# A nanobody against a phosphatase-like domain

The surface this nanobody covers is built from two helical stretches and the strand between them. On the target, one helix presents Phe72, Glu73, Ala76, Asn77, Thr80 and Ile81. The strand runs from Glu85 to Tyr88, and the other helix carries Arg106, Leu107 and Lys110, followed by a loop holding Ala112 and Arg113. The target is the phosphatase-like domain-containing beta-lactamase hydrolase-like protein from Amylibacter sp. SFDW26, and the sequence may represent just one domain.

Target: MNESEFNQCIILIGFKKYKGVRVVSVNIKKIDNDFSIADQVNATDIALISAMGFRSIVCVRPDGEDKAQELFEIVANSATISGVEPIYLPVHELEPTQKHVNVFARLFPKMARPILAYSKTGERAKALYVAYCNNAFSAG

Starting nanobody: EVQLVESGGGLVQAGGSLRLSCAASGSLSDVLNMGWYRQAPGKQRVVVASISSSGSTSYSNSVKGRFTISRDNAKNTVYLQMNSLKPEDTAVYYCWLQRVDGGPYWGQGTQVTVSS

A model of the two together, with the target as the first chain:
């Protein structure tokens, strides 16, 4: 089992495996040693995310996309309690813009590692990181 | 665009108190949260406390009951009252400010040293 499969396995199968009741349900995919992505994170997920070793969480999903969506403030309060740095970088567009990438470039060097970024499905969070990495390689 | 200046750090005996201040200036029309992080020697920065624009507060378990965060919106200033200080509270304390759009900013930090 490689590291990426292990991380997904922990999140998908195992928080309360003895009860069969889903308490935490996030799909986490590792991108590299510093950065992972997920679909929607809720406040109840944060204790497990912290126990997995994540030290920062980046919310790429703007508040108000769905009525049932937990507000960033609620996720952030739970993150603070668990010692996980909460960061809000909403991407309202279908794809991140250069403005979003510039903000991420200012923040990323300072974030405590490892980092988990989420959006509704994870795709905007992934696109943001990929765009950042492409700019960094081009500049460097 | 946003500048944060921390003050109030220093050397204090265990059991003592300090009050940190952080003055914010620049583009402040869309501030969501302000707060404090700390970085102990050889460790990564960790969140300590946050306060929302509506005054809602949150604390890490390591400081709950000992530290109090507050803000003065008229002065664009956030405070951290630190009571019952312990040697493990020794760190550089950073102010941060989260905008609704554009992500957070961090200050330069102020040293707090708690001697036994």
């Amino acid at each position: 089992m490689n590291e990426s499969e292990f991380n997904q396995c922990i999140i998908l199968i195992g928080f309360k495996k003895y009860k069969g009741v889903r308490v935490v349900s996030v799909n986490i995919k590792k991108i590299d040693n510093d950065f992972s992505i997920a679909d929607q994170v809720n406040a109840t997920d944060i204790a497990l995310i912290s126990a997995m070793g994540f030290r920062s969480i980046v919310c790429v999903r703007p508040d108000g996309e769905d009525k049932a969506q937990e507000l960033f403030e609620i996720v952030a309060n739970s993150a603070t309690i668990s010692g996980v740095e909460p960061i809000y970088l909403p991407v309202h567009e279908l794809e991140p813009t250069q403005k979003h990438v510039n903000v991420f470039a200012r923040l990323f060097p300072k974030m405590a590692r490892p980092i988990l970024a989420y959006s509704k499905t994870g795709e905007r969070a992934k696109a943001l990181y990929v765009a950042y990495c492409n700019n960094a390689f081009s500049a460097g | 665009e946003v500048q944060l200046v921390e003050s109030g750090g220093g050397l204090v005996q265990a059991g003592g108190s300090l009050r940190l201040s952080c003055a914010a200036s620049g583009s402040l029309s869309d501030v969501l949260n302000m707060g404090w992080y700390r970085q102990a020697p050889g460790k990564q920065r960790v969140v300590v406390a946050s306060i929302s624009s509506s005054g809602s507060t949150s604390y890490s378990n390591s400081v709950k009951g000992r530290f109090t965060i507050s803000r003065d919106n008229a002065k664009n200033t956030v405070y951290l009252q630190m009571n019952s200080l312990k040697p493990e509270d020794t760190a550089v304390y950073y102010c941060w400010l989260q905008r609704v759009d554009g992500g957070p900013y961090w200050g330069q930090g102020t040293q707090v040293t708690v001697s036994s």

Residues are numbered sequentially along each chain, without an antibody numbering scheme. All structures and binding outcomes here are computer predictions, not measurements. Each variant mutates the template, meaning the best design so far, and is compared with it.

## 1. G102D

Gly102, in the binder's CDR3, makes a backbone hydrogen bond to the target's Arg106. Replacing it with aspartate is predicted to destabilize the complex greatly, and the variant cannot be placed reliably on the target. An acid near an arginine looks attractive, but glycine permits backbone conformations that other residues resist, and the loop may need that freedom. The template keeps Gly102.

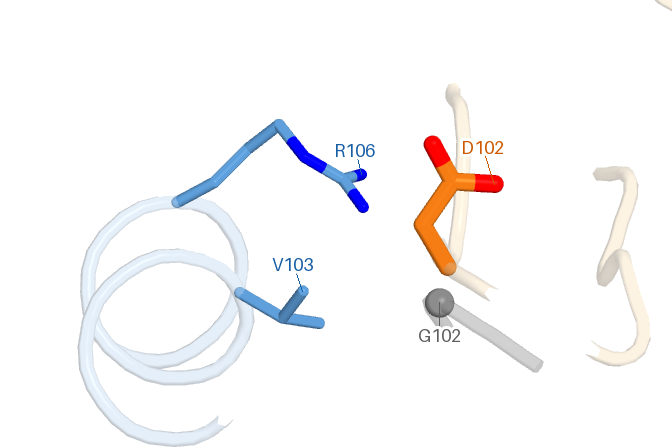
G102D overlaid on the template's pose near Val103 and Arg106, with the old side chain gray, the new one orange and target residues blue. These views use one predicted model apiece and draw its polar contacts as dashes; a bond that most other predictions lack is treated as absent in the text.

## 2. S58Y

Ser58, in CDR2, packs against the target's Asn77 and Thr80 and hydrogen-bonds to the backbone of Asn77. With tyrosine here, the variant scores far below the template and has no dependable binding geometry. The position lies close against the helix, where an aromatic ring probably has too little room. Serine stays.

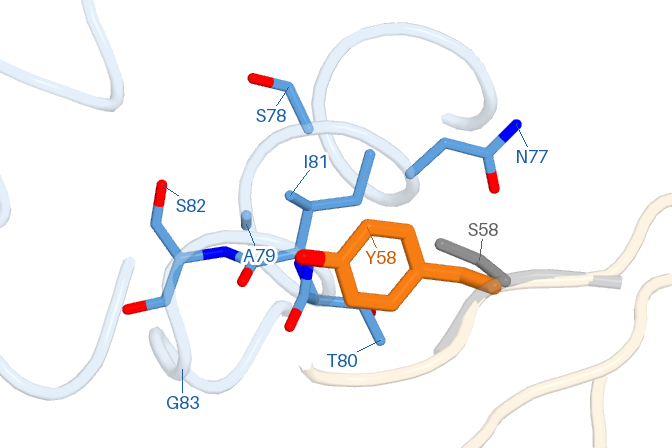
S58Y overlaid on the template's pose, beside target residues Asn77 through Gly83.

## 3. Y105S

The binder's Tyr105, in CDR3, rests against the target's Arg106. When it becomes serine, the modelled interface deteriorates sharply and the binder's position is uncertain. A ring offers a broad face to an arginine side chain, which serine is presumably too small to replace. The mutation is dropped.

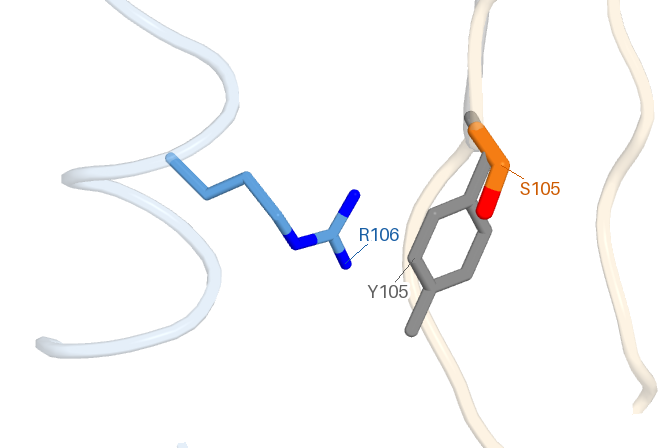
Y105S overlaid on the template's pose, with the target's Arg106.

## 4. Y105D

This mutation swaps the same tyrosine for aspartate, putting a negative charge beside the target's Arg106. It is predicted to diminish binding severely, again without a trustworthy arrangement of the two chains. Together with the serine result, this suggests that the ring's bulk matters and that an opposite charge cannot stand in for it. Tyr105 remains.

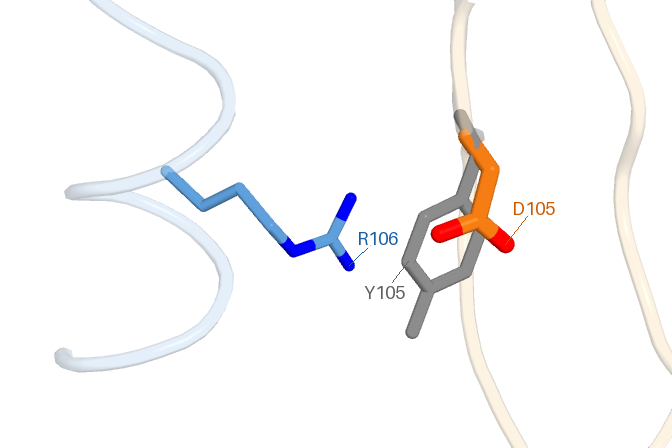
Y105D overlaid on the template's pose, next to the target's Arg106.

## 5. D101F

Asp101, in CDR3, forms a salt bridge with the target's Lys99. The phenylalanine variant scores far below the template, and its docking is unresolved. Phenylalanine cannot pair with lysine as a carboxylate does, though a change in the loop's shape could matter as well. The template is unchanged.

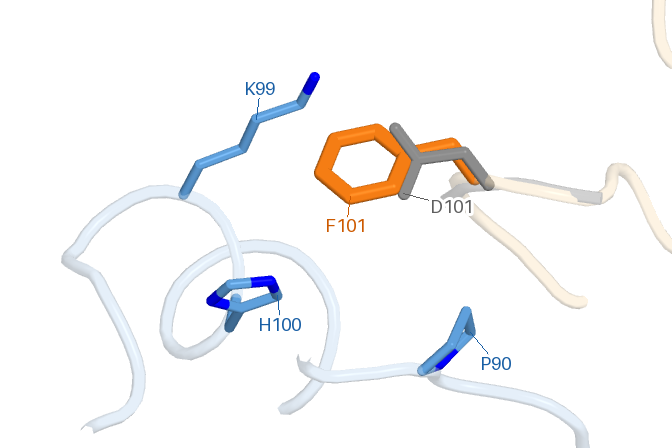
D101F overlaid on the template's pose, near the target's Pro90, Lys99 and His100.

## 6. S58A

Alanine removes the hydroxyl from Ser58, the binder residue that touches Asn77 and Thr80 and hydrogen-bonds to the Asn77 backbone. The modelled interface improves greatly. Ala58 still packs against both target residues, although the hydrogen bond is gone. Given the tyrosine result, this spot seems to suit a small nonpolar side chain; burying a hydroxyl may cost more than its bond repays. S58A enters the template.

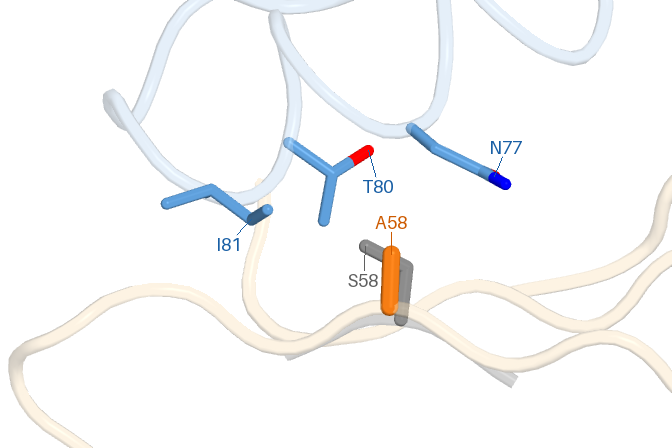
S58A with the target's Asn77, Thr80 and Ile81.

## 7. P104I

Pro104, in CDR3, lies against the target's Ile87 and Leu107, and its backbone hydrogen-bonds to Arg106. Isoleucine at this position is predicted to stabilize the complex. It keeps the backbone bond and the Leu107 contact but gives up Ile87. Elsewhere on the binder, Trp106 gains packing against the target's Arg106, while Gly102 loses its bond to that arginine. A branched hydrocarbon suits a leucine neighbor, and removing proline's ring may let the loop settle differently. P104I is carried forward.

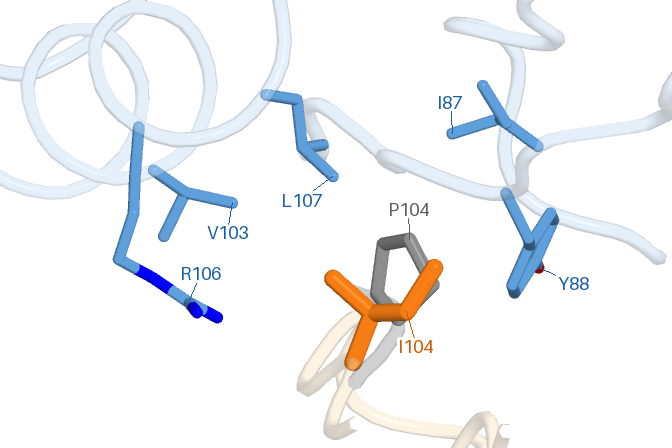
P104I among the target's Ile87, Tyr88, Val103, Arg106 and Leu107.

## 8. Q98M

Gln98, in CDR3, contacts the target's Ile87 and Tyr88 and hydrogen-bonds to the Tyr88 backbone. Substituting methionine is predicted to destabilize the complex severely, leaving no credible bound arrangement. Methionine is similar in size but lacks the amide, so the likely loss is a polar partner for the strand's backbone. Gln98 is retained.

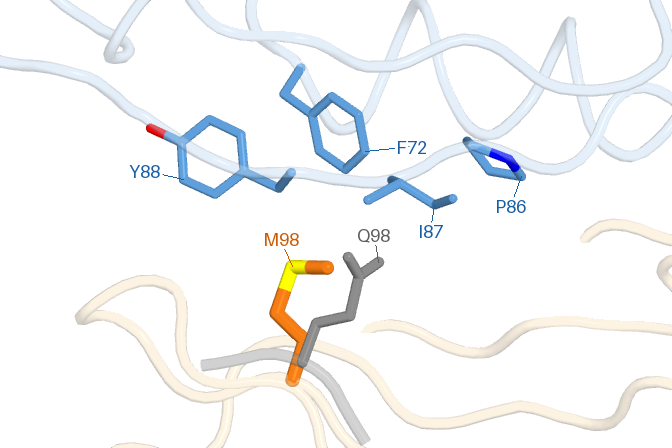
Q98M overlaid on the template's pose, with the target's Phe72, Pro86, Ile87 and Tyr88.

## 9. D101N

In the current template, the binder's Asp101 only grazes the target's Pro90. Asparagine preserves its shape while removing its charge. The variant scores far below the template and cannot be positioned with confidence. So faint a contact does not explain the drop, although longer-range attraction to the target's basic residues might contribute. Aspartate stays.

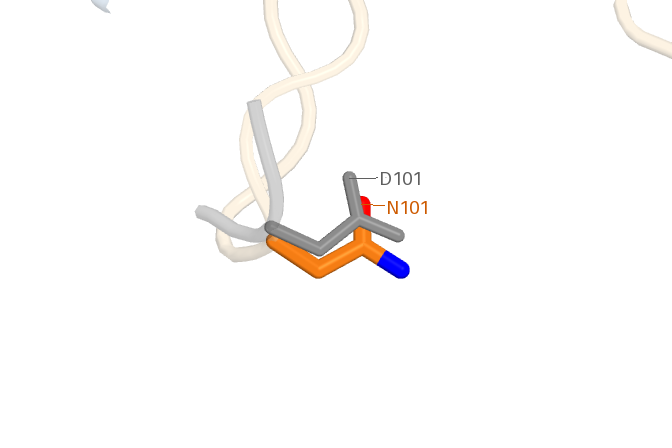
D101N overlaid on the template's pose, with no target residue close enough to draw.

## 10. D101Y

Tyrosine now replaces Asp101, still in marginal contact with the target's Pro90. The modelled interface deteriorates drastically, with no reliable placement. Phenylalanine, asparagine and tyrosine differ in size and polarity but all lack the negative charge, which hints that the carboxylate supports electrostatic attraction or CDR3's shape. The template keeps Asp101.

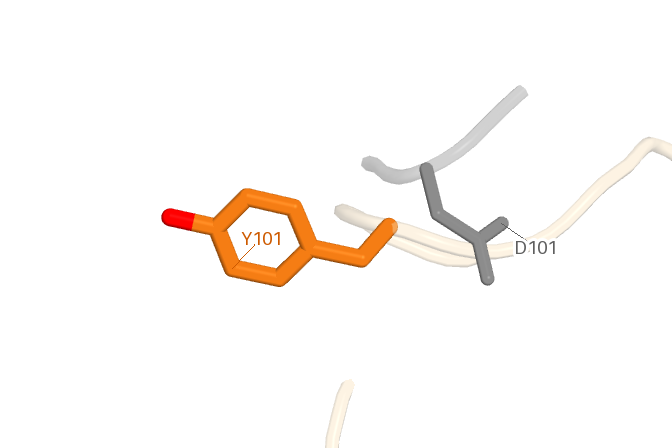
D101Y overlaid on the template's pose, where no target residue lies near enough to be shown.

## 11. S50Y

Ser50, in CDR2, just brushes the target's Asn77 and Thr80. Enlarging it to tyrosine is predicted to diminish binding greatly, and the binding mode becomes uncertain. A light contact need not mean spare room, and the ring probably crowds the helix or neighboring binder residues. The mutation is discarded.

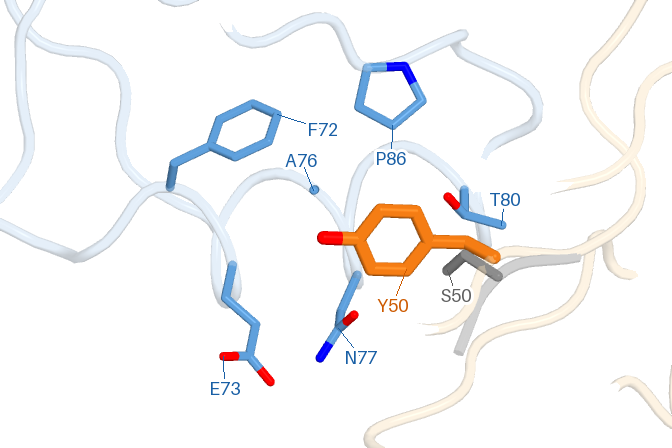
S50Y with the target's Phe72, Glu73, Ala76, Asn77, Thr80 and Pro86.

## 12. S52D

Ser52, also in CDR2, sits against the target's Glu73 and hydrogen-bonds to it. The aspartate variant scores far below the template, without a convincing docked structure. It trades a hydrogen-bond donor for a carboxylate facing another carboxylate, so repulsion is the likely cause. Ser52 remains.

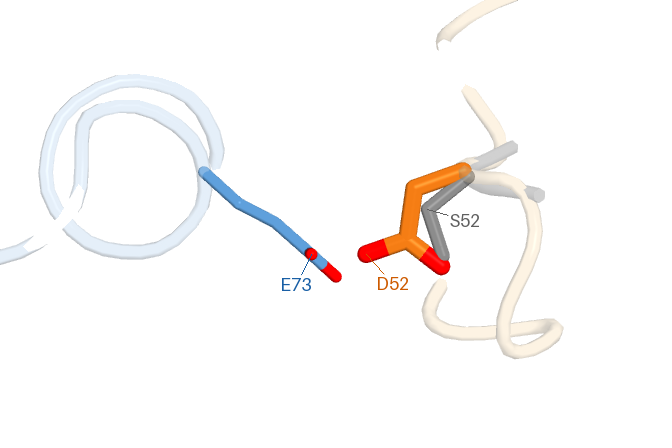
S52D overlaid on the template's pose, beside the target's Glu73.

## 13. S56D

Further along CDR2, Ser56 makes only glancing contact with the target's Glu73 and Asn77. Changing it to aspartate is predicted to destabilize the complex markedly, and no clear binding orientation emerges. As at position 52, a negative charge near Glu73 is probably unwelcome. The template is unchanged.

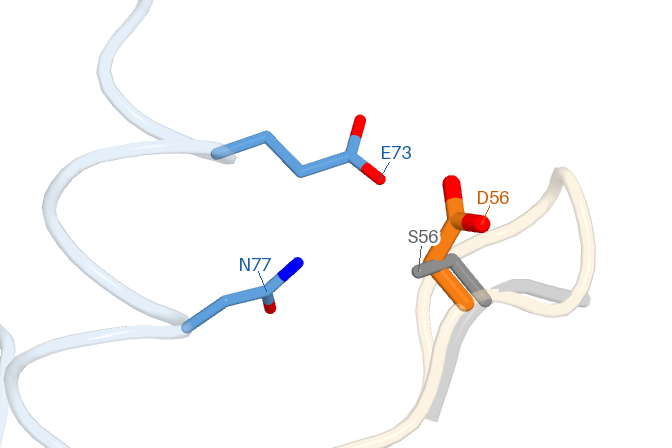
S56D overlaid on the template's pose, near the target's Glu73 and Asn77.

## 14. N33R

Asn33, in CDR1, scarcely reaches the target's Phe72. Mutating it to arginine is predicted to boost binding. Arg33 packs against Phe72 and Ala76 and hydrogen-bonds to Asn77, while the binder's framework residue Gln44 picks up packing against the target's Arg113. Arginine seems to suit this helix because its long stem covers nonpolar surface and its tip reaches a polar partner. N33R joins the template.

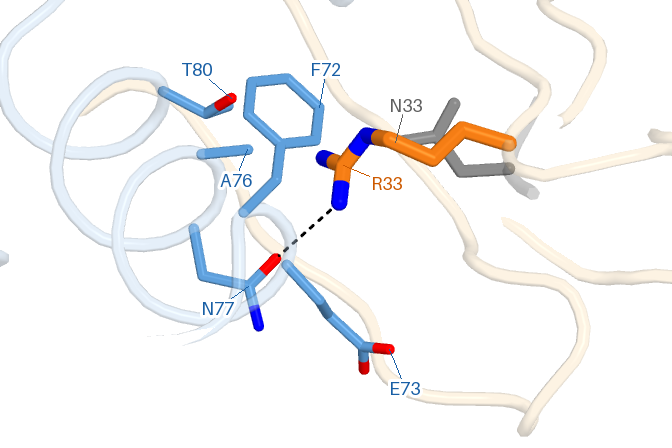
N33R with the target's Phe72, Glu73, Ala76, Asn77 and Thr80.

## 15. R33M

Methionine replaces the binder's Arg33, which lies along Phe72 and Ala76 and bonds to Asn77. This variant scores below the template. Met33 keeps the packing but loses the hydrogen bond. Elsewhere, the binder's Val47 gains contact with Val84 and its Ser50 bonds to Thr80, while its Asn61 stops packing against Ile81. These shifts complicate the comparison, but arginine's charged, hydrogen-bonding tip appears to add something beyond length. Arg33 stays.

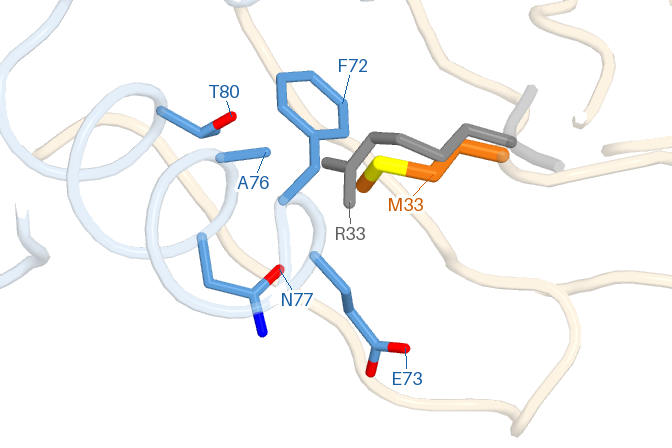
R33M with the target's Phe72, Glu73, Ala76, Asn77 and Thr80.

## What this target wants from a binder

The best design combines S58A, P104I and N33R. It scores far above the starting nanobody, and its interface is predicted with confidence.

Final nanobody: EVQLVESGGGLVQAGGSLRLSCAASGSLSDVLRMGWYRQAPGKQRVVVASISSSGSTAYSNSVKGRFTISRDNAKNTVYLQMNSLKPEDTAVYYCWLQRVDGGIYWGQGTQVTVSS

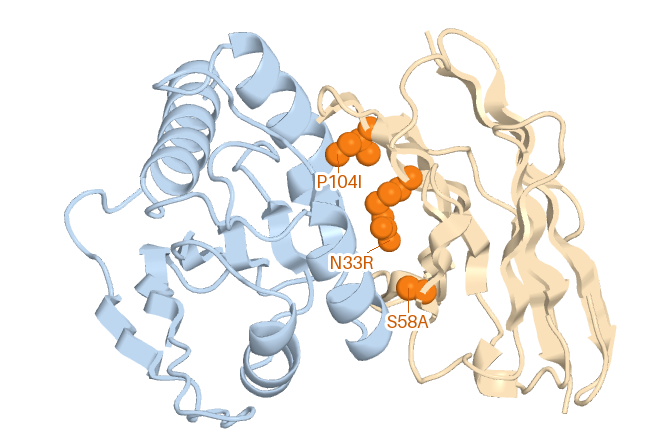
The final complex, with the target pale blue, the binder pale orange and the side chains that differ from the start as orange spheres.

Along the helix from Phe72 to Ile81, the predictions favor a long side chain with a hydrogen-bonding tip at binder position 33 and a small nonpolar one at 58. They also favor keeping serine at 50, 52 and 56. In the final model, the binder's Ser52, Ser54 and Ser56 all hydrogen-bond to the target's Glu73.

On the strand and the other helix, they favor an amide at binder position 98 for the Tyr88 backbone and a branched hydrophobic residue at 104 against Leu107. Asp101, Gly102 and Tyr105 are best kept in CDR3, although the final contacts do not explain why.

Other binder residues, never varied here, complete the modelled interface. Leu32 meets Phe72 and Tyr88, Gln44 meets Ala112 and Arg113, and Arg45 forms a salt bridge with Glu85. Val47 covers Thr80, Gly83 and Glu85, Asn61 bonds to Ile81, and Trp106 lies against Arg106, Leu107 and Lys110.

The predictions argue against bulky rings at binder positions 50 and 58, acids facing the target's Glu73, and removing the charge at 101. They also discourage aspartate at 102 or 105, however inviting the target's Arg106 looks.